# Design review: a nanobody against a Nocardioides LuxR family regulator

The target was a LuxR family transcriptional regulator from Nocardioides, or possibly a single domain of it.

Target sequence: MSSNGVASLAPSLVNSPAGSPGFGEVQPPGVTVADTDLVLLSCLADGATLHEVARRLHISHRTASRRLSEICASLGVSRPIQAVAWAARRGLI

Starting nanobody (VHH, 116 residues): QVQLQESGGGLVQPGGSLRLSCAASGDRDNIQFMGWYRQSPGKQRELVATITSDDYKAHVYSVKGRFTISRENAKNAWYLQMNSLKPEDTGVYYCHASTLGGRQSWGQGTQVTVSS

Predicted starting complex, target first:
């Protein structure tokens, strides 16, 4: 898997807890959203189940779950709905 | 390797429309995503929209309602219809493809300029 040029989605959370470089922390100029993350969060916002997302992306449910957990961790949230809500409030989706 | 070639860029007034096209050739097996990215002066390339191999379309918020990604499998082509263009949409637009194995291919870019 190539990950060149792909960057975290969003600026730091308000009250920026320590987050991984990626979803939850403001990156240097040139950071961009990965295709996988945009599709994953957009599908969930549309009401899709994680199984449906995994089918659409042609990945295992476990892989989709792991990516969603990574997104949640980078945002400092524990529930997928919180990640979707965060992205929507920030105008990312 | 997939080779991508964009067309359809140009100069347009605010509120105008353009349609970008991407023609794909070469080894097109296992393409998972077809995307459009843009790069404004002084900024990094950013995702604008992507479409999956099963035709799910996703757009970033800043272009929702104005831009529509689509594809035409029979022609190995993908499109970005851009309506209600704004000066902030100015930039070089690149088509992009990625495979299930994570390999990425980029076009050379087409300039879109929105100015009065």
């Amino acid at each position: 898997m190539s990950s060149n040029g792909v960057a975290s989605l969003a600026p730091s959370l308000v009250n920026s807890p320590a987050g991984s470089p990626g979803f939850g922390e403001v990156q240097p100029p040139g950071v961009t959203v990965a295709d996988t993350d945009l599709v994953l969060l957009s599908c969930l916002a549309d009401g899709a189940t994680l199984h449906e997302v995994a089918r659409r992306l042609h990945i295992s449910h476990r892989t989709a779950s792991r990516r969603l957990s990574e997104i949640c961790a980078s945002l400092g949230v524990s529930r997928p709905i919180q990640a979707v809500a965060w992205a929507a409030r920030r105008g990312l989706i | 390797q997939v080779q991508l070639q964009e067309s359809g860029g140009g100069l347009v007034q605010p509120g105008g429309s353009l349609r970008l096209s991407c023609a794909a050739s070469g080894d097109r097996d296992n393409i998972q995503f077809m995307g459009w990215y843009r790069q404004s002066p002084g900024k990094q390339r950013e995702l604008v929209a992507t479409i999956t191999s099963d035709d799910y379309k996703a757009h970033v918020y800043s272009v929702k309602g104005r831009f529509t990604i689509s594809r035409e499998n029979a022609k190995n082509a993908w499109y970005l219809q851009m309506n209600s263009l704004k000066p902030e949409d100015t930039g070089v637009y690149y088509c992009h493809a990625s495979t299930l194995g994570g390999r990425q291919s980029w076009g050379q870019g087409t300039q879109v300029t929105v100015s009065s």

Numbering runs sequentially along each chain and follows no antibody scheme. The site on the target was largely helical, with hydrophobic L38, V39 and L57 among charged D35, D46 and R56, and it extended to loop residues H58 and G91 to I93. All structures and binding outcomes here were computed predictions, with nothing measured at the bench. Each variant was built on the baseline, the best design so far, and every change was in the binder.

## 1. F33L/D54S

In CDR1, F33 lay against target D35, T36, V39 and L57, while D54 in CDR2 formed a salt bridge with target R56. The variant was classed as affinity-reducing in the prediction and was dropped. No reliable pose emerged. Serine cannot supply aspartate's charge, a plausible cost, though leucine may also have contributed.

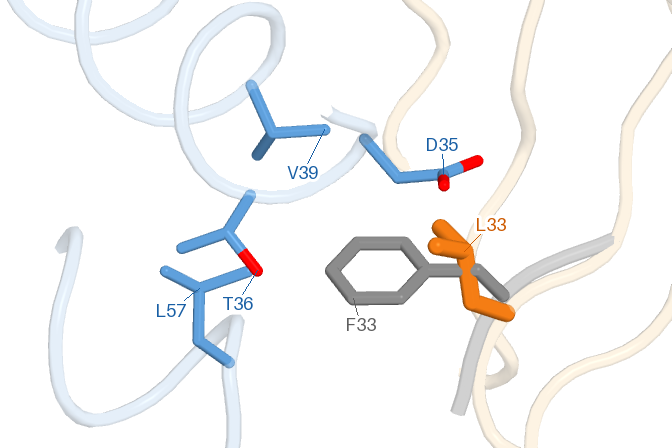
F33L overlaid on the baseline pose beside target D35, T36, V39 and L57, with the old side chain gray, the new one orange and target residues blue. Dashes in these pictures mark polar contacts in a single prediction; only those that persist from model to model count as bonds in the text.

## 2. A58E/L100F

A58 in CDR2 touched target L38 and V39, and L100 in CDR3 rested on target H58. On evaluation, this binder was predicted to bind more weakly than the baseline. Its placement was uncertain, but a glutamate facing hydrophobic side chains would probably shed water without finding a partner for its charge.

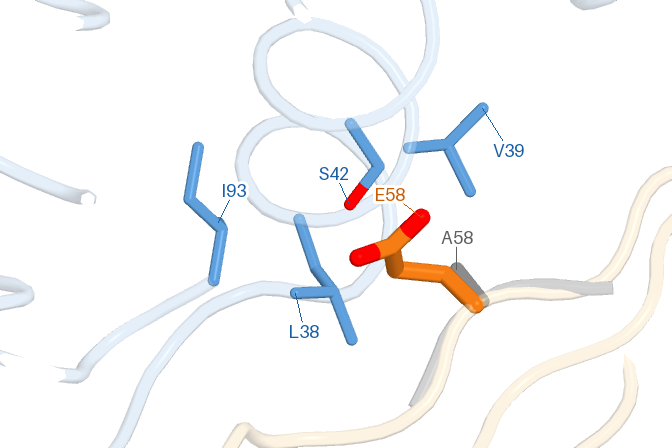
A58E overlaid on the baseline pose, near target L38, V39, S42 and I93.

## 3. Q32V/H59V

Q32 in CDR1 hydrogen-bonded to the backbone of target L57, and H59 in CDR2 grazed target L38. Altering both loosened the modelled grip. The new contacts could not be established, although valine has no polar side-chain group with which to keep glutamine's bond.

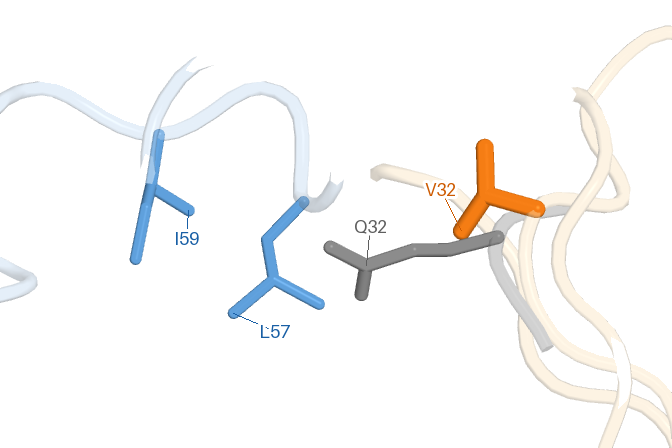
Q32V overlaid on the baseline pose, near target L57 and I59.

## 4. T52V/G102T

T52 in CDR2 sat against target V39, whereas G102 in CDR3 made no lasting contact. The pair was predicted to be detrimental to binding and gave no dependable pose. Valine resembles threonine in size, so the missing hydroxyl may have mattered, as may the loss of glycine's flexibility.

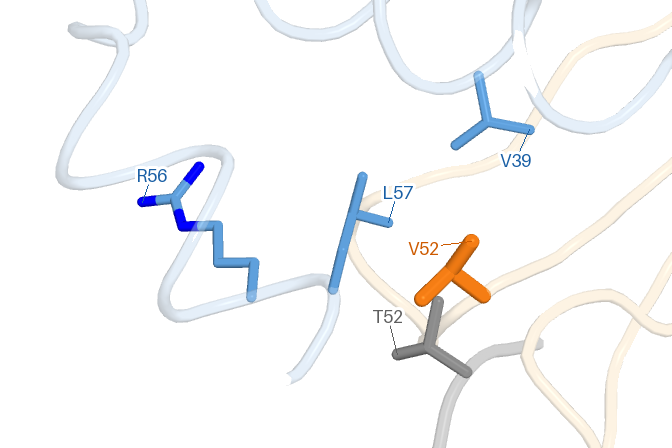
T52V with target V39, R56 and L57.

## 5. D54E/L100Y

Binder D54 paired with target R56, and binder L100 leaned on target H58. Following these changes, the complex was predicted to be less stable, and its geometry was unresolved. Glutamate kept the charge, so its extra length or tyrosine's bulk may have fitted poorly.

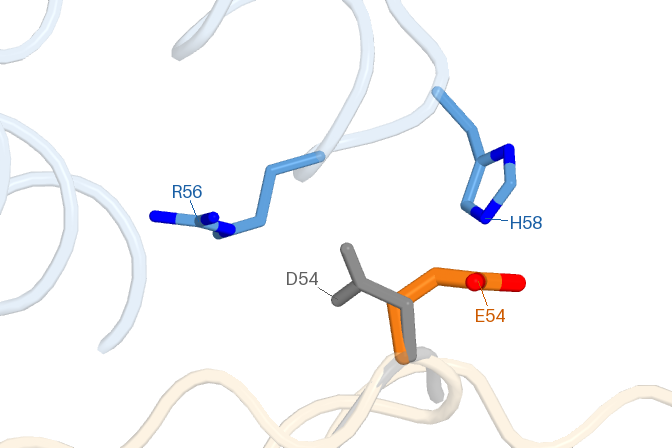
D54E overlaid on the baseline pose, near target R56 and H58.

## 6. F33Y/G102D

Binder F33 covered target D35, T36, V39 and L57, while G102 had no regular partner. The computed classification was affinity-reducing, with no trustworthy pose. The added hydroxyl may have crowded the target helix, or aspartate may have disturbed CDR3.

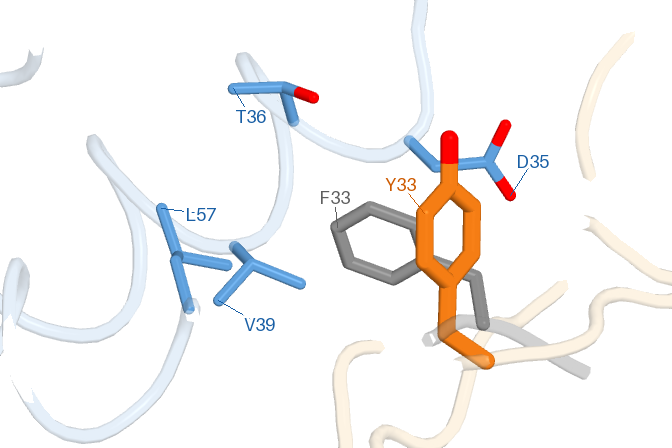
F33Y overlaid on the baseline pose, near target D35, T36, V39 and L57.

## 7. F33W/L100M

These changes replaced the ring over target D35, T36, V39 and L57 and the leucine beside target H58. The resulting binder was expected to bind less tightly than the baseline. It could not be placed reliably. Tryptophan was perhaps too large, but its effect was not separated from methionine's.

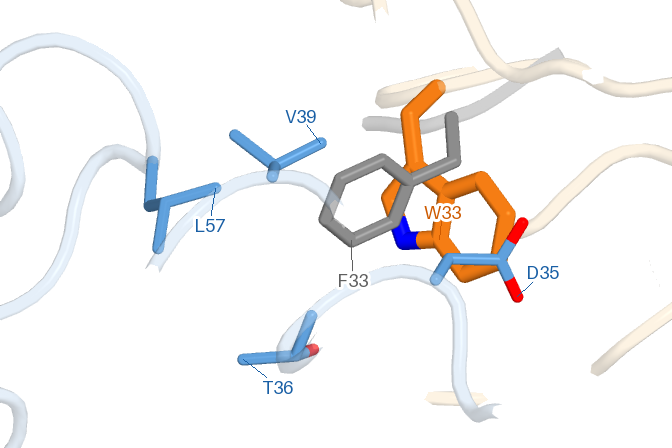
F33W overlaid on the baseline pose, near target D35, T36, V39 and L57.

## 8. Y56P/H96D

Y56 in CDR2 lay against target V39, C43 and R56 and hydrogen-bonded to target D46. H96 in CDR3 only brushed target D35. The alteration weakened the predicted hold and left the pose uncertain. Proline offers neither tyrosine's aromatic surface nor its hydroxyl, and the new aspartate may have repelled target D35.

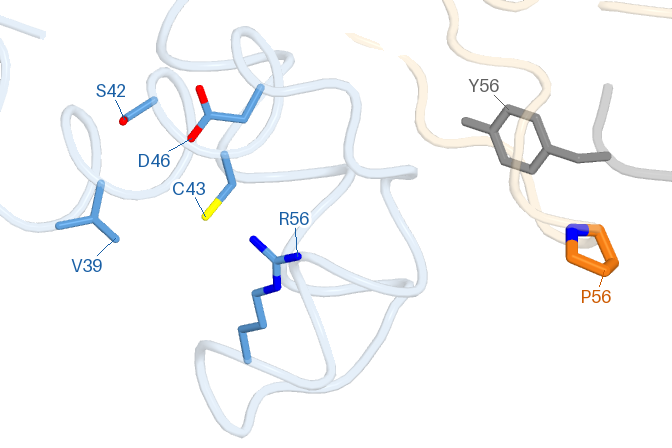
Y56P with target V39, S42, C43, D46 and R56.

## 9. D54Y/H59I

Binder D54 supplied the salt bridge to target R56, and binder H59 had marginal contact with target L38. The changes were computed as likely to harm binding, so the starting design remained the baseline. No clear pose was obtained, but losing the charge pair was a reasonable explanation.

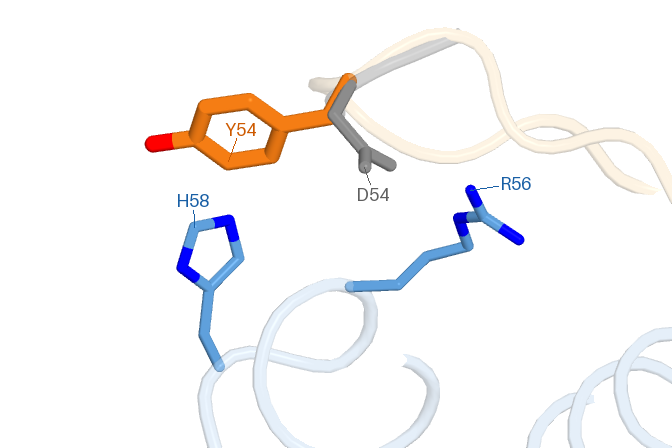
D54Y overlaid on the baseline pose, near target R56 and H58.

## 10. F33V/K57A

Binder F33 contacted target D35, T36, V39 and L57, while K57 in CDR2 had no consistent contact. Following F33V/K57A, the modelled complex was more stable, and both changes entered the baseline.

V33 kept those contacts except target L57, and the pose shifted. Binder Q32 now packed against L57, binder S98 hydrogen-bonded to target D35, and framework Y61 gained a backbone-to-backbone bond with target G91. Framework V60 left target L38. The smaller valine may have let the binder settle better on the helix, although an indirect benefit from removing the lysine could not be excluded.

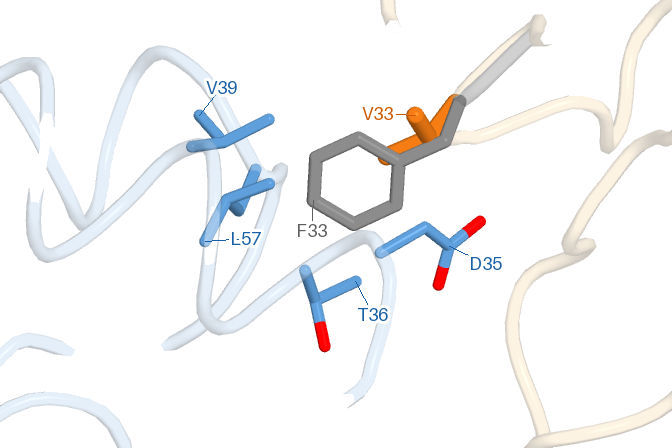
F33V with the previous binder overlaid on the new pose, near target D35, T36, V39 and L57.

## 11. T52I/Y56D

In the new baseline, binder T52 touched target V39 and R56. Binder Y56 lay against target S42, C43 and R56, hydrogen-bonding to D46 and the backbone of S42 and C43. The variant was predicted to be strongly affinity-reducing and was set aside. There was no reliable pose, but aspartate probably sacrificed the ring's packing while bringing a like charge toward target D46.

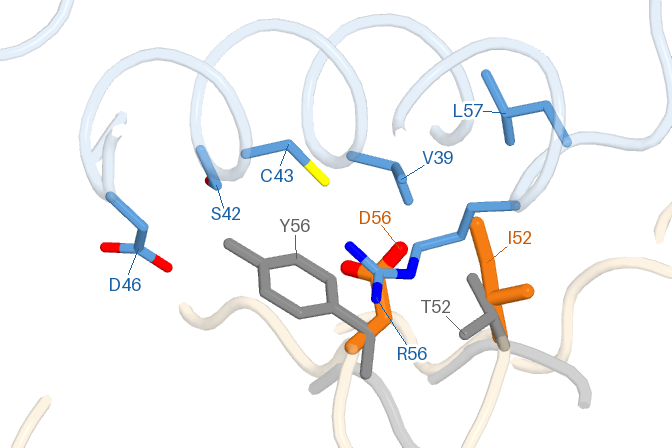
T52I/Y56D overlaid on the baseline pose, near target V39, S42, C43, D46 and R56.

## 12. A58V/T99L

Binder A58 now touched only target L38, and T99 in CDR3 had no persistent partner. The evaluation predicted stronger binding than the baseline, and both changes were carried forward.

V58 reached target S42 as well as L38, while binder L99 still made no stable contact. As the pose moved, binder Y56 added a hydrogen bond to target S42, and binder Y61 lost its packing against target I93. Modest extra hydrophobic bulk at position 58 plausibly filled space along the helix, though that change was not tested alone.

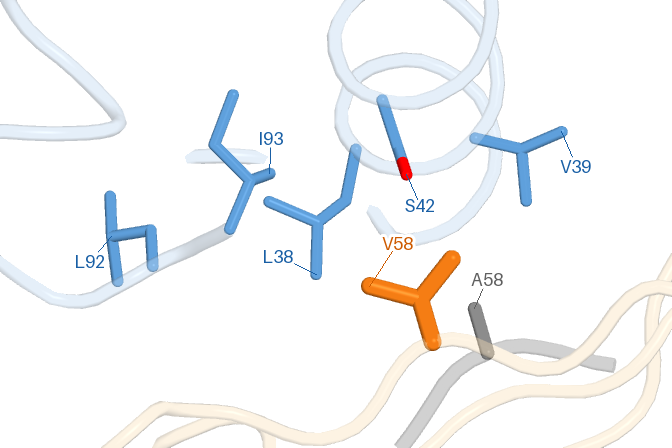
A58V with target L38, V39, S42, L92 and I93.

## 13. T52I/Y56N

Binder T52 rested on target V39 and R56. Binder Y56 packed across target V39, S42, C43 and R56, with hydrogen bonds to S42, C43 and D46. Changing both greatly loosened the predicted grip, and the baseline stood. The pose was indeterminate. Asparagine is neutral, so charge repulsion could not explain this loss, leaving the missing ring or the bulkier isoleucine as likely causes.

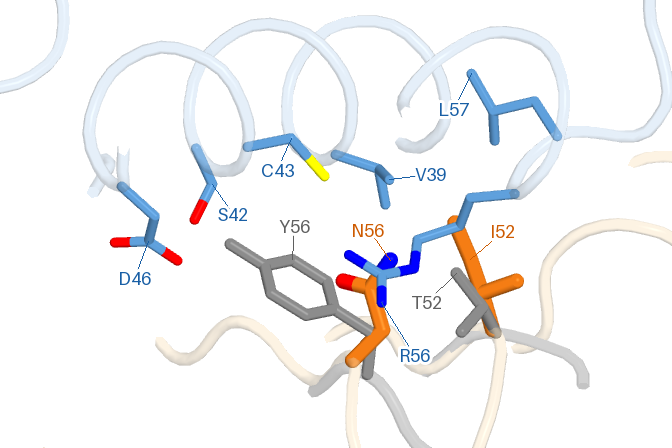
T52I/Y56N overlaid on the baseline pose, near target V39, S42, C43, D46 and R56.

## 14. Q32N/M34I

In CDR1, Q32 touched target T36 and L57 and bonded to the L57 backbone, while M34 had no sustained contact. The pair was predicted to be highly beneficial for binding and joined the baseline.

N32 retained the backbone bond and added a hydrogen bond to target H58, while I34 just grazed target D35. In the shifted pose, framework Y37 gained packing and a hydrogen bond with D35. Binder V33 lost target V39, and binder S53 lost its bond to target H58. The shorter amide may have suited this edge of the site, or isoleucine may have reshaped CDR1 from within.

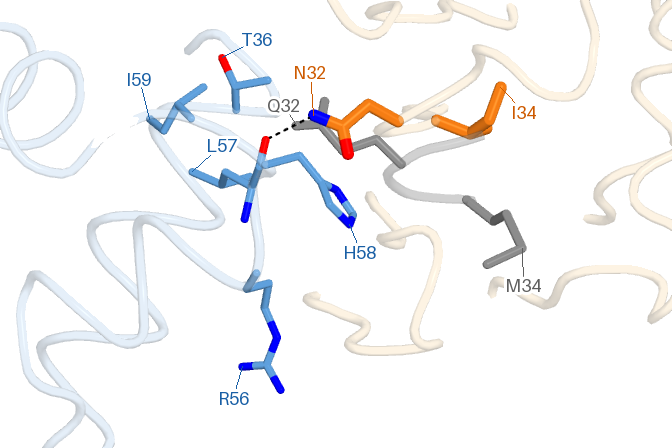
Q32N/M34I with target T36, R56, L57, H58 and I59.

## 15. V33L/S53R

Binder V33 sat on target D35 and T36, and S53 in CDR2 skimmed target H58. After these changes, the computed complex was less stable, and neither was kept.

L33 additionally reached target V39 and L57, and R53 packed against target H58, but binder Y37 lost its packing and hydrogen bond with target D35. The larger side chains may have gained local contact at the cost of holding the framework away from a more valuable partner.

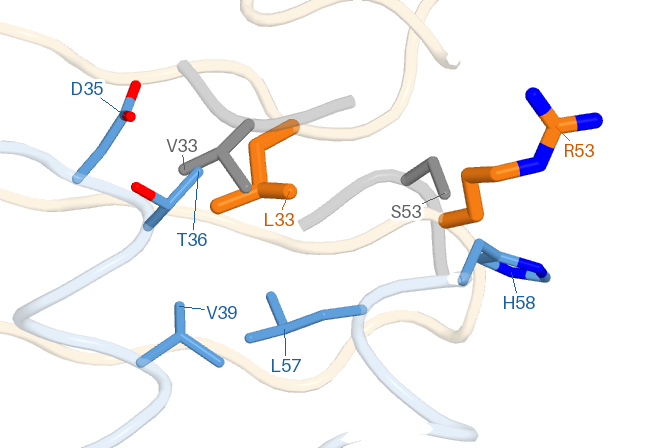
V33L/S53R with target D35, T36, V39, L57 and H58.

## 16. V33K/I34F

Binder V33 contacted target D35 and T36, while its neighbour I34 scarcely reached D35. The prediction classed the variant as sharply affinity-reducing, without a credible pose. Despite the nearby acid, lysine may have been too long for this position, and phenylalanine may have distorted CDR1.

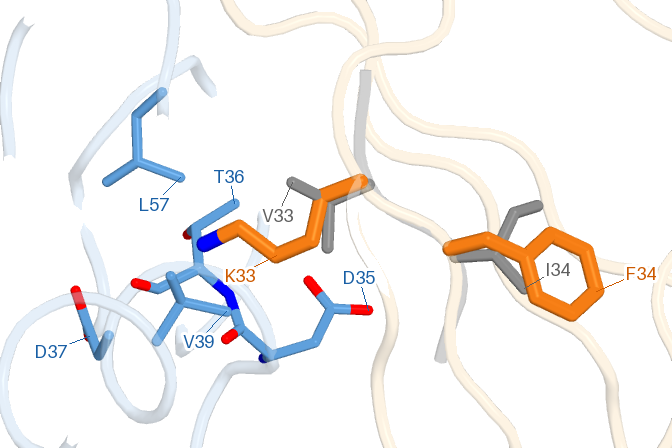
V33K/I34F overlaid on the baseline pose, near target D35, T36, D37, V39 and L57.

## 17. G102D/Q104K

In CDR3, G102 had no lasting contact, and Q104 lightly touched target M1, S2 and L9. This binder was predicted to bind about as strongly as the baseline, which was retained. Neither new residue engaged the target consistently, although binder N32 gained packing against target L57. Both positions appeared peripheral, hinting that F33Y had been the costlier change in variant 6, albeit on a different baseline.

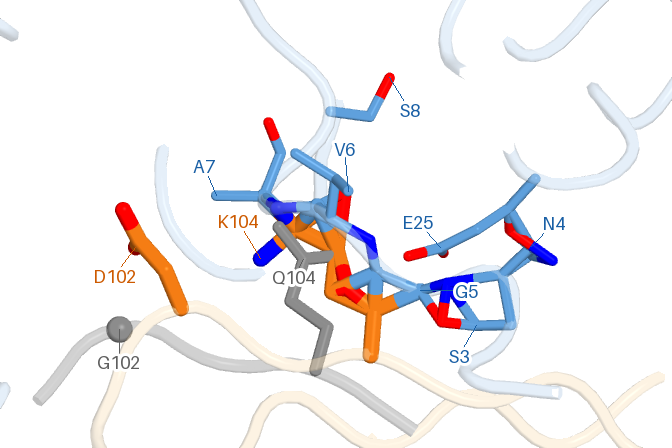
G102D/Q104K with target S3 to S8 and E25.

## 18. S53N/Q104N

Binder S53 made glancing contact with target H58, as Q104 did with target M1, S2 and L9. The alteration left the modelled grip roughly as it was and was not adopted. N53 had no regular partner and N104 only brushed target S3, suggesting that little was at stake in these contacts.

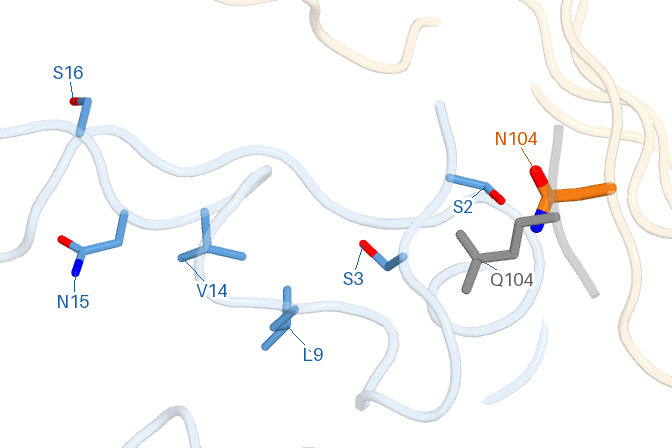
Q104N with target S2, S3, L9 and V14 to S16.

## 19. D54S/Y56S

Binder D54 paired with target R56, while binder Y56 spanned target V39, S42, C43, D46 and R56. The changes were predicted to be severely detrimental to binding and were rejected. No dependable pose remained. Removing the salt bridge and the aromatic ring together probably stripped CDR2 of its main attachment.

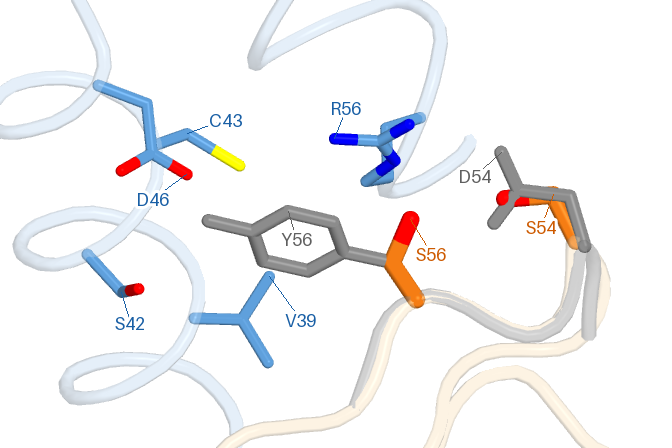
D54S/Y56S overlaid on the baseline pose, near target V39, S42, C43, D46 and R56.

## The final design and what the target favored

The best design was variant 14, carrying Q32N/F33V/M34I/K57A/A58V/T99L. It was predicted to bind far better than the starting nanobody, with a confidently modelled interface.

Final sequence: QVQLQESGGGLVQPGGSLRLSCAASGDRDNINVIGWYRQSPGKQRELVATITSDDYAVHVYSVKGRFTISRENAKNAWYLQMNSLKPEDTGVYYCHASLLGGRQSWGQGTQVTVSS

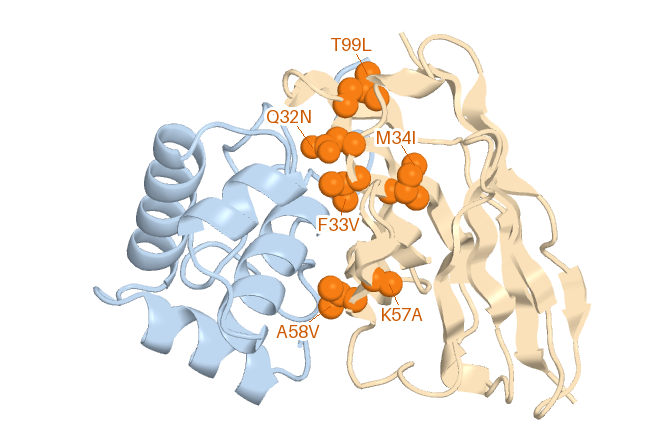
The final complex, with the target pale blue, the binder pale orange and side chains that differ from the start shown as orange spheres.

The predictions favored a CDR2 with tyrosine at position 56, combining broad packing with hydrogen bonds to target S42, C43 and D46, and aspartate at 54 opposite target R56. Beside them, they favored threonine at 52 against target V39 and R56, and a compact hydrophobic valine at 58 against target L38 and S42.

Target D35 was the other focus, hydrogen-bonded by binder Y37, H96 and S98 and flanked by binder V33, L47 and T50. Nearby, the preferred CDR1 combined a small hydrophobic residue at 33, isoleucine at 34 and a short amide at 32 that bonded to target H58 and the L57 backbone. Around the rim, binder L100 met target H58, binder V60 and Y61 met target L92 and G91, and binder R45 and W106 met target V6.

Because changes came in pairs, these individual preferences remain inferences. Binder positions 102 and 104 appeared comparatively tolerant. The predictions argued against replacing binder Y56 or D54, putting side chains larger than valine at 33, using purely hydrophobic residues at 32 or 52, and introducing acids at 58 or 96.